User: How can a small protein grip a surface where acidic and basic side chains lie among nonpolar ones? The target is thiamine-monophosphate kinase from Alphaproteobacteria, and the design is a 70-residue minibinder.

Target sequence: MSERDWISRYFAPLATAPGAAGLRDDVAELSGGDGRLIATTDALVEGVHFLPDDPIDTIARKLVRTNVSDVLSKGALPEDVLLTLGWPNSRPESEIAAFASALGDDLETFGARLVGGDTVRSRAGLFLSLTLTGRCLCEHPVRRSGAAHDQDIWVTGEMGAACLGFEALQRGECDSPHVAVYRVPRLQPVSAAHLIANHASAAMDVSDGLLGDASALGEASGVGMKLALEEIRFAGKATDIDTMLRLATWGDDYQILFTSEKTRRETILADADDAGVSVARIGETSQKTGLSITWRGEAVNLPETLGFEHG

Starting binder: MKIEKVKVNGKEYELEFLSEDEVIVRRKRGDKIIERELEIKGIQNPEDGSINELALEDAVQRFELKIAKS

In silico complex, binder last:
């Protein structure tokens, strides 16, 4: 079966928006609407961003979710998807069917639609690229560079579940609940975009590790970032500082890091509860630049490496 | 009738399974209870009644999407 037959059989049924033209044309008409259009693109490469033996359905979901995470973190809602797929001869066609099914399920879950893309043969491993458009809830996306000093630092969800899952997988503990989270990131509800749009002065998703991403946000904003380890919610039973630092630097959390004016604390908590979004206030910005970490008021030495490194 | 309490993203939800593919999702919103009926394929294993964990996450996500759009 040719690549064009795969598109027709497995992907075209997902592309139900009129502007997609059943994936049978040279272009797609993107969704219209009010609000600023934004786009993000991410690529996943076999052996770099996922393990070759990871189930193909989890790879499809991870691709969707890494893109959705970017869009939500900017205060925007997902809309249209273009998928580029490089399929190796070593993988059976039954995996394409499973990939397409999982892709479709996640697109429906996050309110996005497949409108275009391309499928080619790969002479190496599987690679994927997904471009996701979103519609901003405010006039502009919330950027990394919008924080002022003396603001609160917030993060959604837990840090380190993916790290624990990867470590469990390396020990052969494939049944660990954290393995599932490593393979398929657990995002906040899409309503988190409203929380960010309404309250955040600066925002980004947490993908390369909380400490490294916090440093990047602070650098982009020209402010210092002061984090209290005891205020960070860690997956598992992290009881020692070394474990907390490992979980905070490993990555693949796909939660939202944001700053906001201190006067918004009660409203943020109320709106997060209303939206079903889990949030924690983990620190504050400062005039003196740089990242600093405390444990119950005592300074903690920064790890030598602040973020995840792909080998 | 089977009602299960679960925690997702630190929030407590009630699930009322109408069938292996159909669920009512509920949570608190201030002093009120909000709910939506969803069709989620394979949310409950028909043989032992267990909850498919990924389908649970999908159900909660779609629930919150519907609330955000209402």
């Amino acid at each position: 079966m040719s690549e064009r037959d795969w598109i027709s059989r497995y992907f075209a049924p997902l592309a139900t928006a009129p502007g997609a033209a059943g994936l049978r044309d040279d272009v797609a008409e993107l969704s219209g609407g009010d609000g600023r259009l934004i786009a993000t693109t991410d690529a996943l490469v076999e052996g770099v961003h996922f393990l070759p033996d990871d189930p193909i359905d989890t790879i499809a979901r991870k691709l969707v979710r890494t893109n959705v995470s970017d869009v939500l973190s900017k205060g925007a809602l997902p809309e249209d998807v273009l998928l580029t797929l490089g399929w190796p001869n070593s993988r059976p066609e039954s995996e394409i069917a499973a990939f397409a099914s999982a892709l479709g399920d996640d697109l429906e879950t996050f309110g996005a639609r497949l409108v275009g893309g391309d499928t080619v043969r790969s002479r190496a491993g599987l690679f994927l690229s997904l471009t996701l458009t979103g519609r901003c809830l405010c006039e502009h996306p919330v950027r990394r560079s919008g924080a002022a000093h003396d603001q609160d630092i917030w993060v959604t969800g837990e840090m380190g579940a993916a790290c624990l899952g990867f470590e469990a997988l390396q020990r052969g503990e494939c049944d660990s609940p954290h393995v599932a989270v490593y393979r398929v990131p657990r995002l906040q509800p899409v309503s988190a975009a409203h929380l960010i749009a309404n309250h955040a002065s600066a925002a980004m998703d947490v993908s390369d590790g909380l400490l490294g991403d916090a440093s990047a946000l602070g650098e982009a904003s020209g402010v210092g970032m002061k984090l209290a380890l005891e205020e960070i919610r860690f997956a598992g039973k992290a009881t020692d500082i070394d474990t907390m630092l490992r979980l905070a630097t490993w990555g693949d959390d796909y939660q939202i890091l944001f700053t906001s004016e201190k006067t918004r604390r009660e409203t943020i908590l109320a709106d997060a509860d209303d939206a079903g979004v889990s949030v924690a206030r983990i620190g504050e910005t400062s005039q003196k630049t740089g990242l600093s970490i405390t444990w119950r008021g005592e300074a903690v030495n920064l790890p030598e490496t602040l973020g995840f490194e792909h080998g | 009738m089977k009602i299960e309490k679960v925690k997702v993203n630190g929030k407590e939800y009630e699930l009322e399974f109408l069938s292996e593919d159909e669920v009512i999702v509920r949570r608190k919103r201030g002093d009120k209870i909000i709910e939506r009926e969803l069709e989620i394929k394979g949310i409950q294993n028909p043989e032992d009644g267990s909850i498919n964990e990924l389908a649970l996450e999908d159900a909660v996500q779609r629930f919150e999407l519907k609330i955000a759009k209402s």

Model: It has to fit the surface while compensating any polar groups it takes away from water. All structures and outcomes here are computed estimates, and only experiments could confirm them.

User: What happens with K11H and K69R together?

Model: Binder Lys11, on strand 2, forms a salt bridge with target Asp273 and rests against Gly276, while the binder's helical Lys69 has no steady partner. The pair is predicted to be helpful and becomes the running best. His11 packs against target Asp273 and Gly276 and hydrogen-bonds to the Val277 backbone, whereas Arg69 only grazes target Gly111. The new hydrogen bond may matter, though this variant cannot separate the replacements.

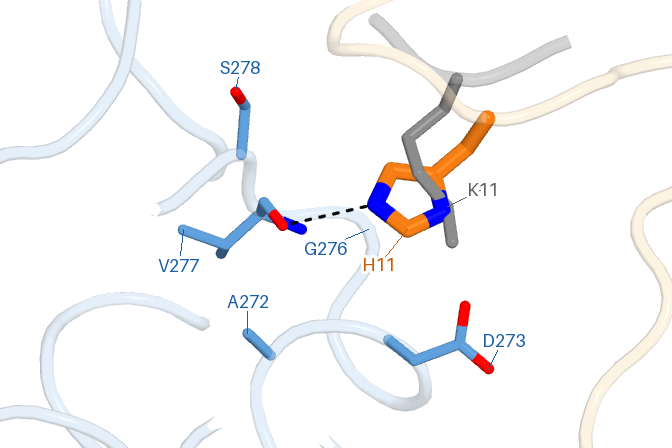
K11H, with the old side chain gray, the new one orange, and target residues including Asp273, Gly276 and Val277 blue. Each close-up shows one of several predicted models, with close polar atoms joined by dashes; the description keeps to bonds found in a majority of the models.

User: What about Q61F with E64D?

Model: On the binder's helix, Gln61 lies against target Thr109 and Phe110 and hydrogen-bonds to the backbone of Leu187 and Gln188. Binder Glu64 touches target Pro189. This variant is predicted to be harmful and is dropped. Phe61 packs in the same place without those hydrogen bonds, while Asp64 gains bonds to target Val190 and Ser191. Covering backbone polar groups with a ring that cannot satisfy them may be the cost, but either replacement could be responsible.

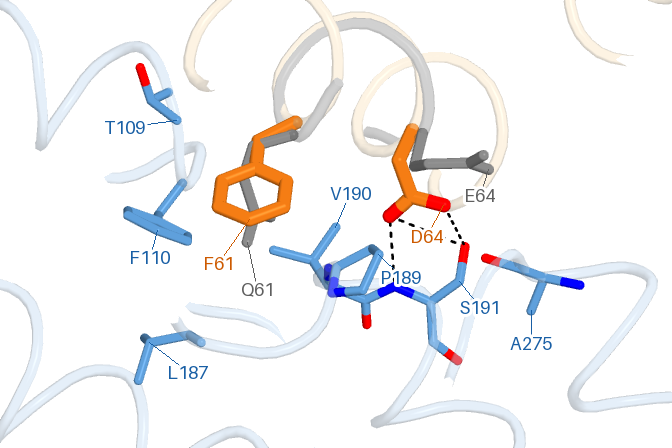
Q61F and E64D near target Thr109, Phe110, Leu187, Pro189 and Ser191.

User: And A68L?

Model: Ala68, near the end of the binder's helix, contacts only target Ser191. Leucine is predicted to be helpful, and it joins the running best. It also reaches target Leu77, Val190 and His194, probably burying nonpolar surface that alanine is too short to cover.

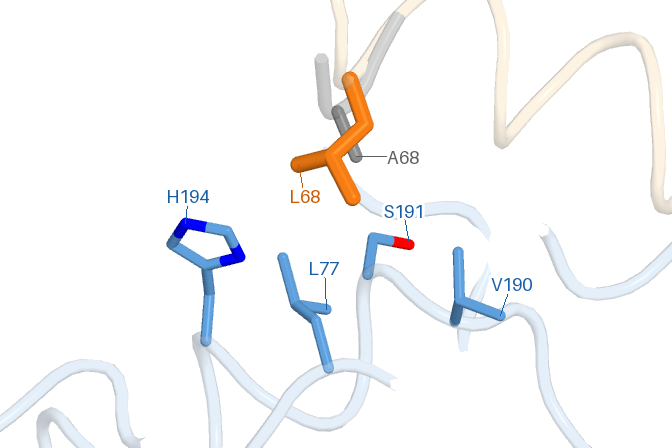
A68L among target Leu77, Val190, Ser191 and His194.

User: How does R62L fare?

Model: The binder's helical Arg62 forms a salt bridge with target Glu108 and hydrogen-bonds to Thr109 and the Asp105 backbone. The replacement is predicted to be harmful, so arginine stays. Leu62 merely brushes target Glu108 and Thr109, and binder Leu54 loses contact with target Arg61. This acidic patch seems to suit a long, positive hydrogen-bond donor.

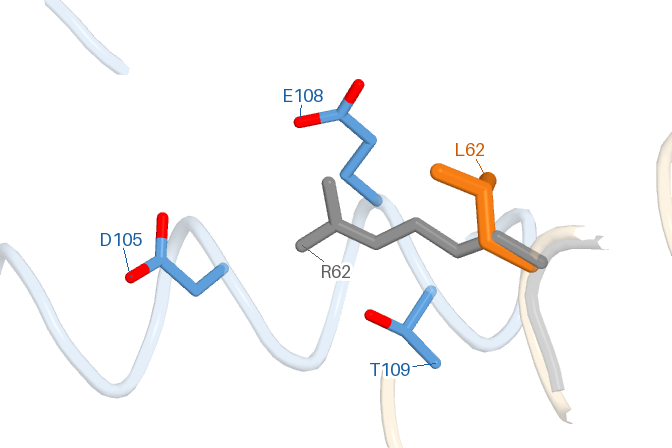
R62L beside target Asp105, Glu108 and Thr109.

User: What does H11K do alone?

Model: Binder His11 touches target Asp273 and Gly276 and bonds to the Val277 backbone. Returning to lysine is predicted to be harmful, and histidine is kept. Lys11 regains the salt bridge but loses the backbone bond. This isolates position 11 and suggests that a well-placed ring and hydrogen bond outweigh a flexible charge pair here.

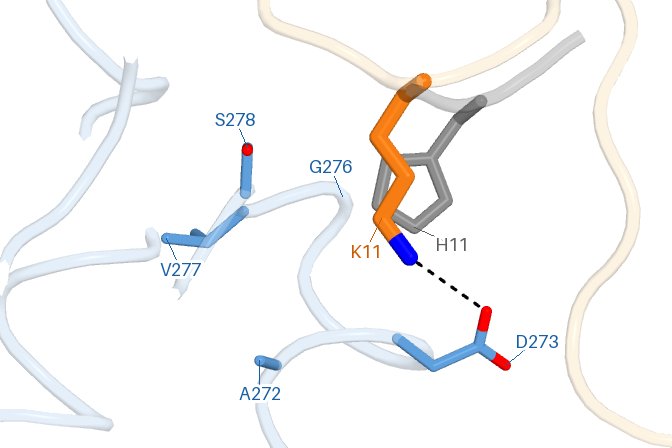
H11K beside target Asp273, Gly276 and Val277.

User: What about L68I?

Model: Binder Leu68 sits against target Leu77, Val190, Ser191 and His194. Isoleucine is predicted to be harmless, leaving things about level, so the running best keeps leucine. Ile68 meets the same residues, which suggests that nonpolar bulk matters more than where the side chain branches.

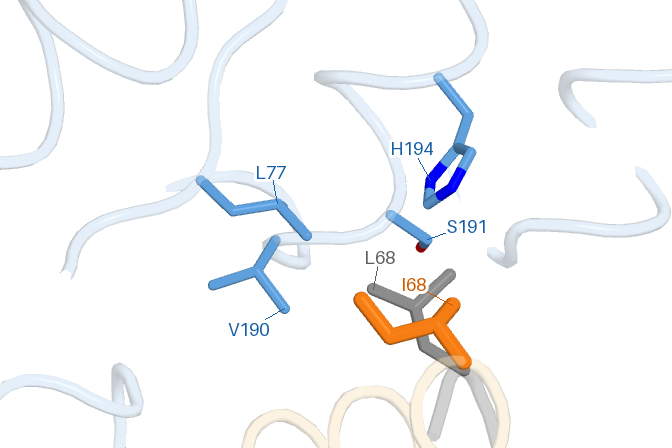
L68I among target Leu77, Val190, Ser191 and His194.

User: And R62P together with L65M?

Model: Binder Arg62 engages target Asp105, Glu108 and Thr109, and Leu65, a turn along the binder's helix, touches target Val190. The combination is predicted to be severely harmful and is discarded. No reliable bound arrangement emerges, so the new contacts are unknown. Proline removes arginine's polar groups and may distort the helix, but methionine's share cannot be separated.

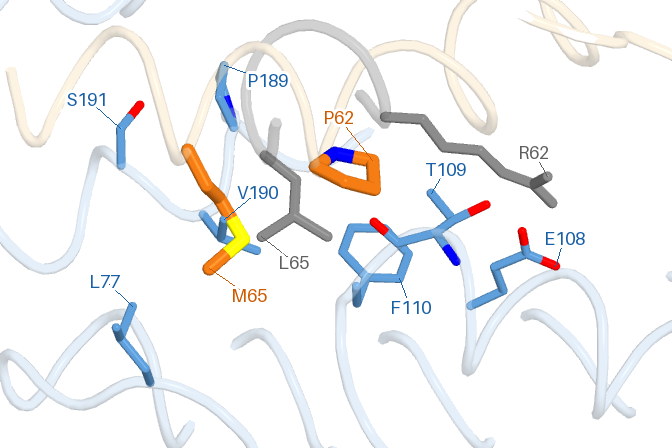
R62P and L65M laid onto the earlier design's pose, near target Glu108, Thr109, Phe110 and Val190.

User: What happens with R62Y?

Model: The arginine being replaced again pairs with target Glu108 and bonds to Asp105 and Thr109. Tyrosine is predicted to be very harmful, so Arg62 remains. The binder cannot be placed with confidence. Losing the charge probably hurts, as with leucine, and a rigid ring may also be harder to accommodate.

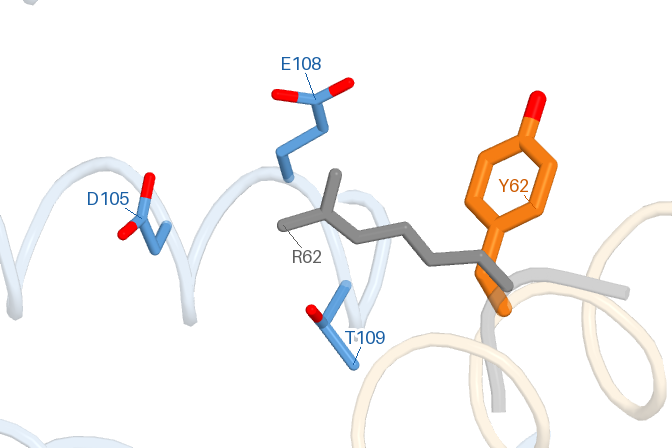
R62Y laid onto the earlier design's pose, beside target Asp105, Glu108 and Thr109.

User: How about E57K?

Model: Glu57, on the binder's helix, lies along target Arg186 and forms a salt bridge with it. Reversing the charge is predicted to be strongly harmful, and the running best stands. There is no dependable pose to inspect, but repulsion between lysine and that arginine is a plausible cause.

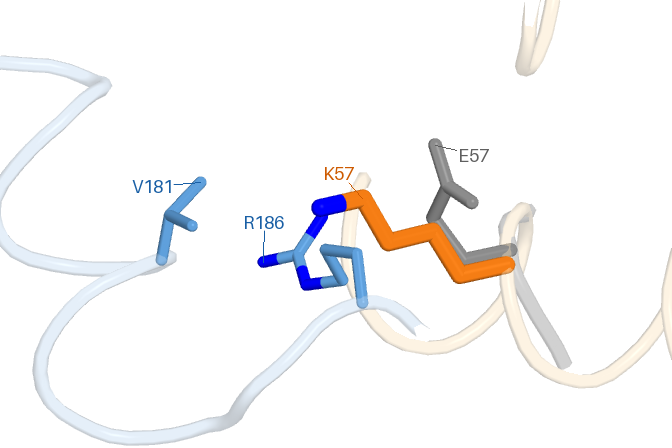
E57K laid onto the earlier design's pose, near target Val181 and Arg186.

User: What does D58Y do?

Model: The binder's helical Asp58 forms salt bridges with target Arg61 and Arg65 but sits near the like-charged Asp106. This replacement is predicted to be harmless, with no clear gain, and is not carried forward. Tyr58 hydrogen-bonds to target Arg61 and Asp106 and packs against Asp105, Asp106 and Thr109, while binder Glu57 picks up target Arg65. These contacts and the reduced repulsion may offset the lost bridges.

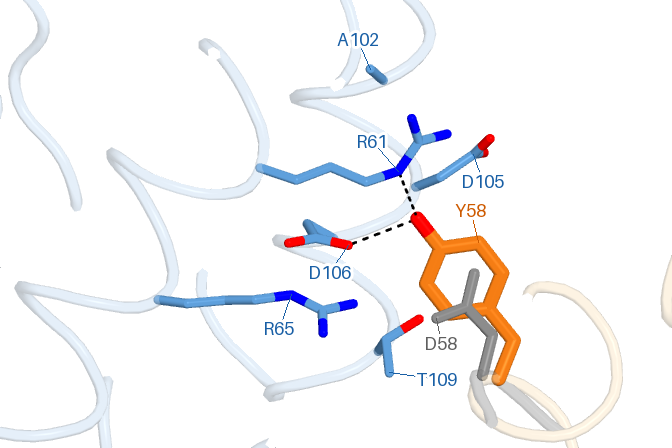
D58Y among target Arg61, Arg65, Asp105, Asp106 and Thr109.

User: And H11K combined with R29K?

Model: Binder His11 bonds to the backbone of target Val277, and binder Arg29, on strand 3, rests on target Asp274. Together the replacements are predicted to be harmful, so neither is kept. Lys29 still touches Asp274, while Lys11 again trades the backbone bond for a salt bridge to target Asp273. H11K could account for the loss, leaving the effect of R29K uncertain.

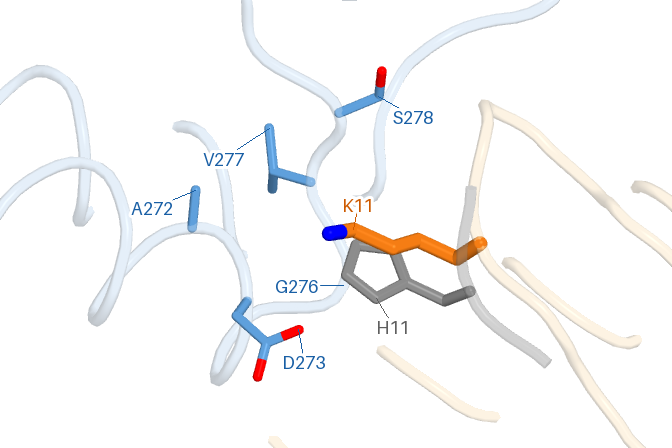
H11K near target Asp273, Gly276, Val277 and Ser278.

User: What about E57L?

Model: Binder Glu57 offers target Arg186 both packing and an opposite charge. Leucine is predicted to be harmless, making little difference, and glutamate stays. Leu57 keeps the packing, though binder Arg27 loses a backbone bond to target Asp273. Taken with E57K, this suggests that the salt bridge is dispensable but a positive charge is poorly tolerated.

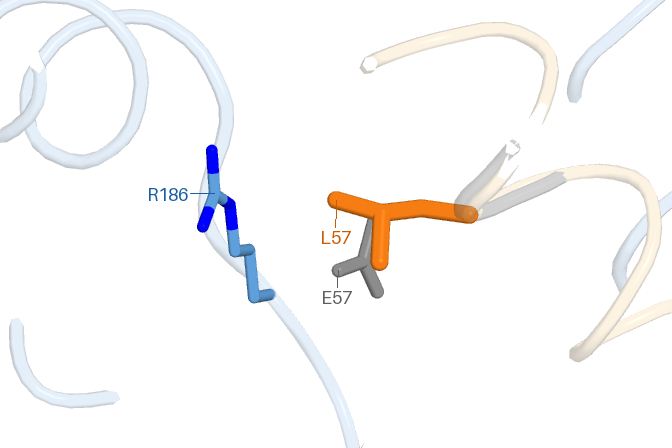
E57L beside target Arg186.

User: How do R27Q and R29L fare together?

Model: On the binder's strand 3, Arg27 hydrogen-bonds to the backbone of target Asp273 and Asp274, and binder Arg29 leans on Asp274. The variant is predicted to be highly harmful and is set aside. Neither new residue holds a steady contact, and binder Asn9 and His11 rearrange their interactions. This acidic helix end probably favors positive donors, although the two arginines' contributions are unresolved.

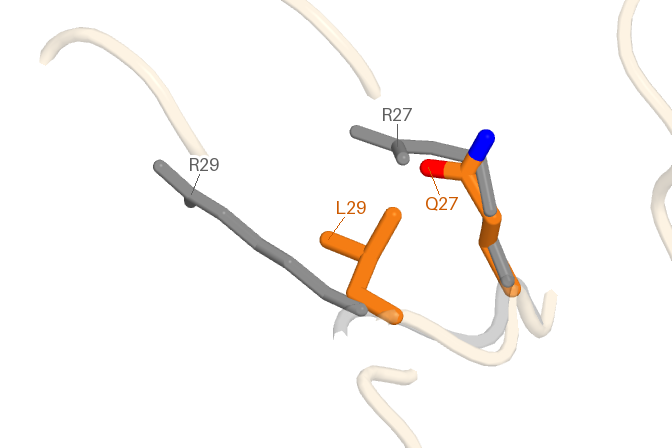
R27Q and R29L with the old binder laid onto the new pose, and no target residue close enough to draw.

User: What happens with Y13K and E64V?

Model: Binder Tyr13, on strand 2, just skims target Gly276, and binder Glu64 contacts target Pro189. This pair is predicted to be harmful, leaving the running best unchanged. Lys13 finds no stable partner, Val64 touches target Pro189 and Ser191, and binder His11 exchanges packing on target Asp273 for Ser278. The contacts do not clearly explain the loss.

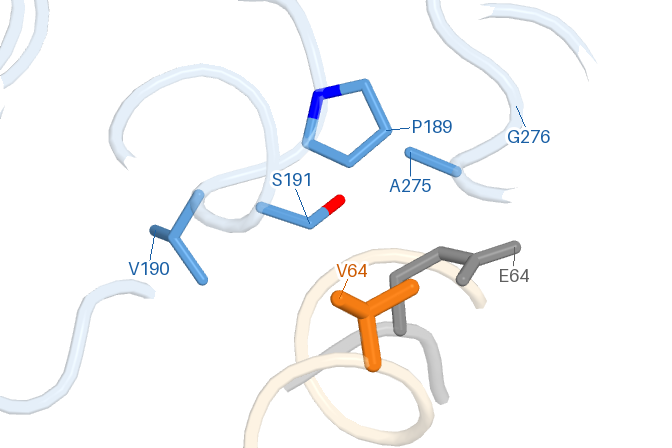
E64V near target Pro189, Ser191, Ala275 and Gly276.

User: And E64Y?

Model: Binder Glu64 has only target Pro189 as a partner. Tyrosine is predicted to be helpful and enters the running best. Its ring spans target Pro189, Ser191, Ala275 and Gly276, while binder His11 gains a hydrogen bond and binder Arg27 a salt bridge, both with target Asp273. It likely helps by linking two stretches of the target, which the shorter aspartate and valine do not.

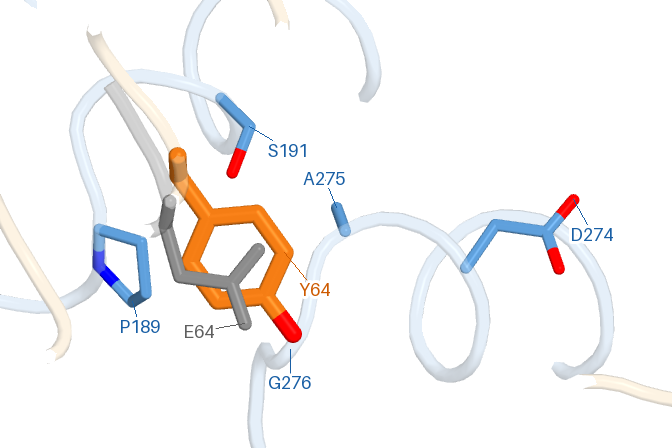
E64Y near target Pro189, Ser191, Ala275 and Gly276.

User: What does L68P do?

Model: Binder Leu68 now nestles against target Leu77, Val190 and His194. Proline is predicted to be harmful, so leucine is retained. Pro68 makes no lasting contact, and binder Arg69 loses a hydrogen bond to the backbone of target Gly111. Lost packing and a disturbed helix end are likely reasons.

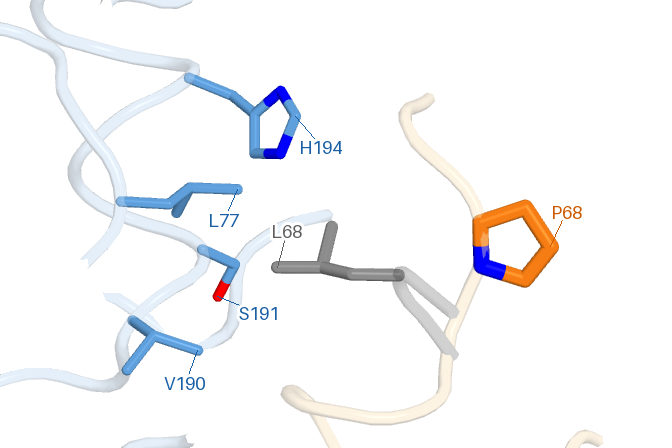
L68P near target Leu77, Val190, Ser191 and His194.

User: Which design is best overall, and what does this target want?

Model: The best carries K11H, E64Y, A68L and K69R. It is predicted to be far better than the start, with a confidently modelled interface.

Final binder: MKIEKVKVNGHEYELEFLSEDEVIVRRKRGDKIIERELEIKGIQNPEDGSINELALEDAVQRFYLKILRS

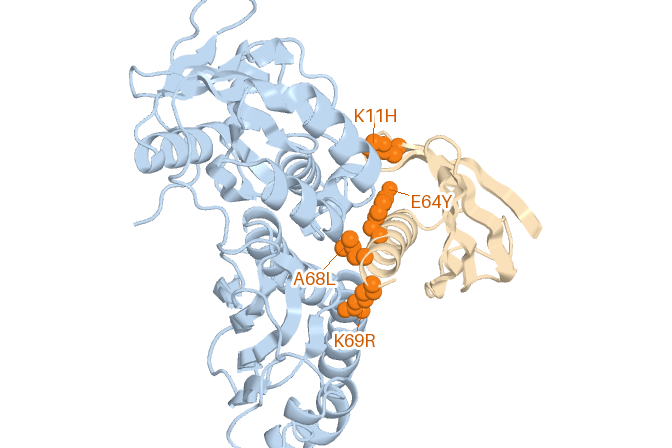
The whole final complex, with the target pale blue, the binder pale orange, and side chains that differ from the start as orange spheres.

The predictions favor a binder helix that combines packing with polar anchors. Tyrosine at 64 links target Pro189 to Ala275 and Gly276, and leucine or isoleucine at 68 covers target Leu77, Val190 and His194. Arginine at 62 suits the acidic patch around target Glu108. Glutamine at 61 appears useful for backbone hydrogen bonds, though it is never changed alone. On the binder's strands, the predictions prefer histidine at 11, bonding to target Val277, and the arginine pair at 27 and 29, facing target Asp273 and Asp274.

Binder positions 57 and 58 look more permissive, accepting leucine and tyrosine respectively. The predictions argue against a positive charge facing target Arg186, replacing binder Arg62, removing both of those strand arginines, or putting proline in the contacting helix.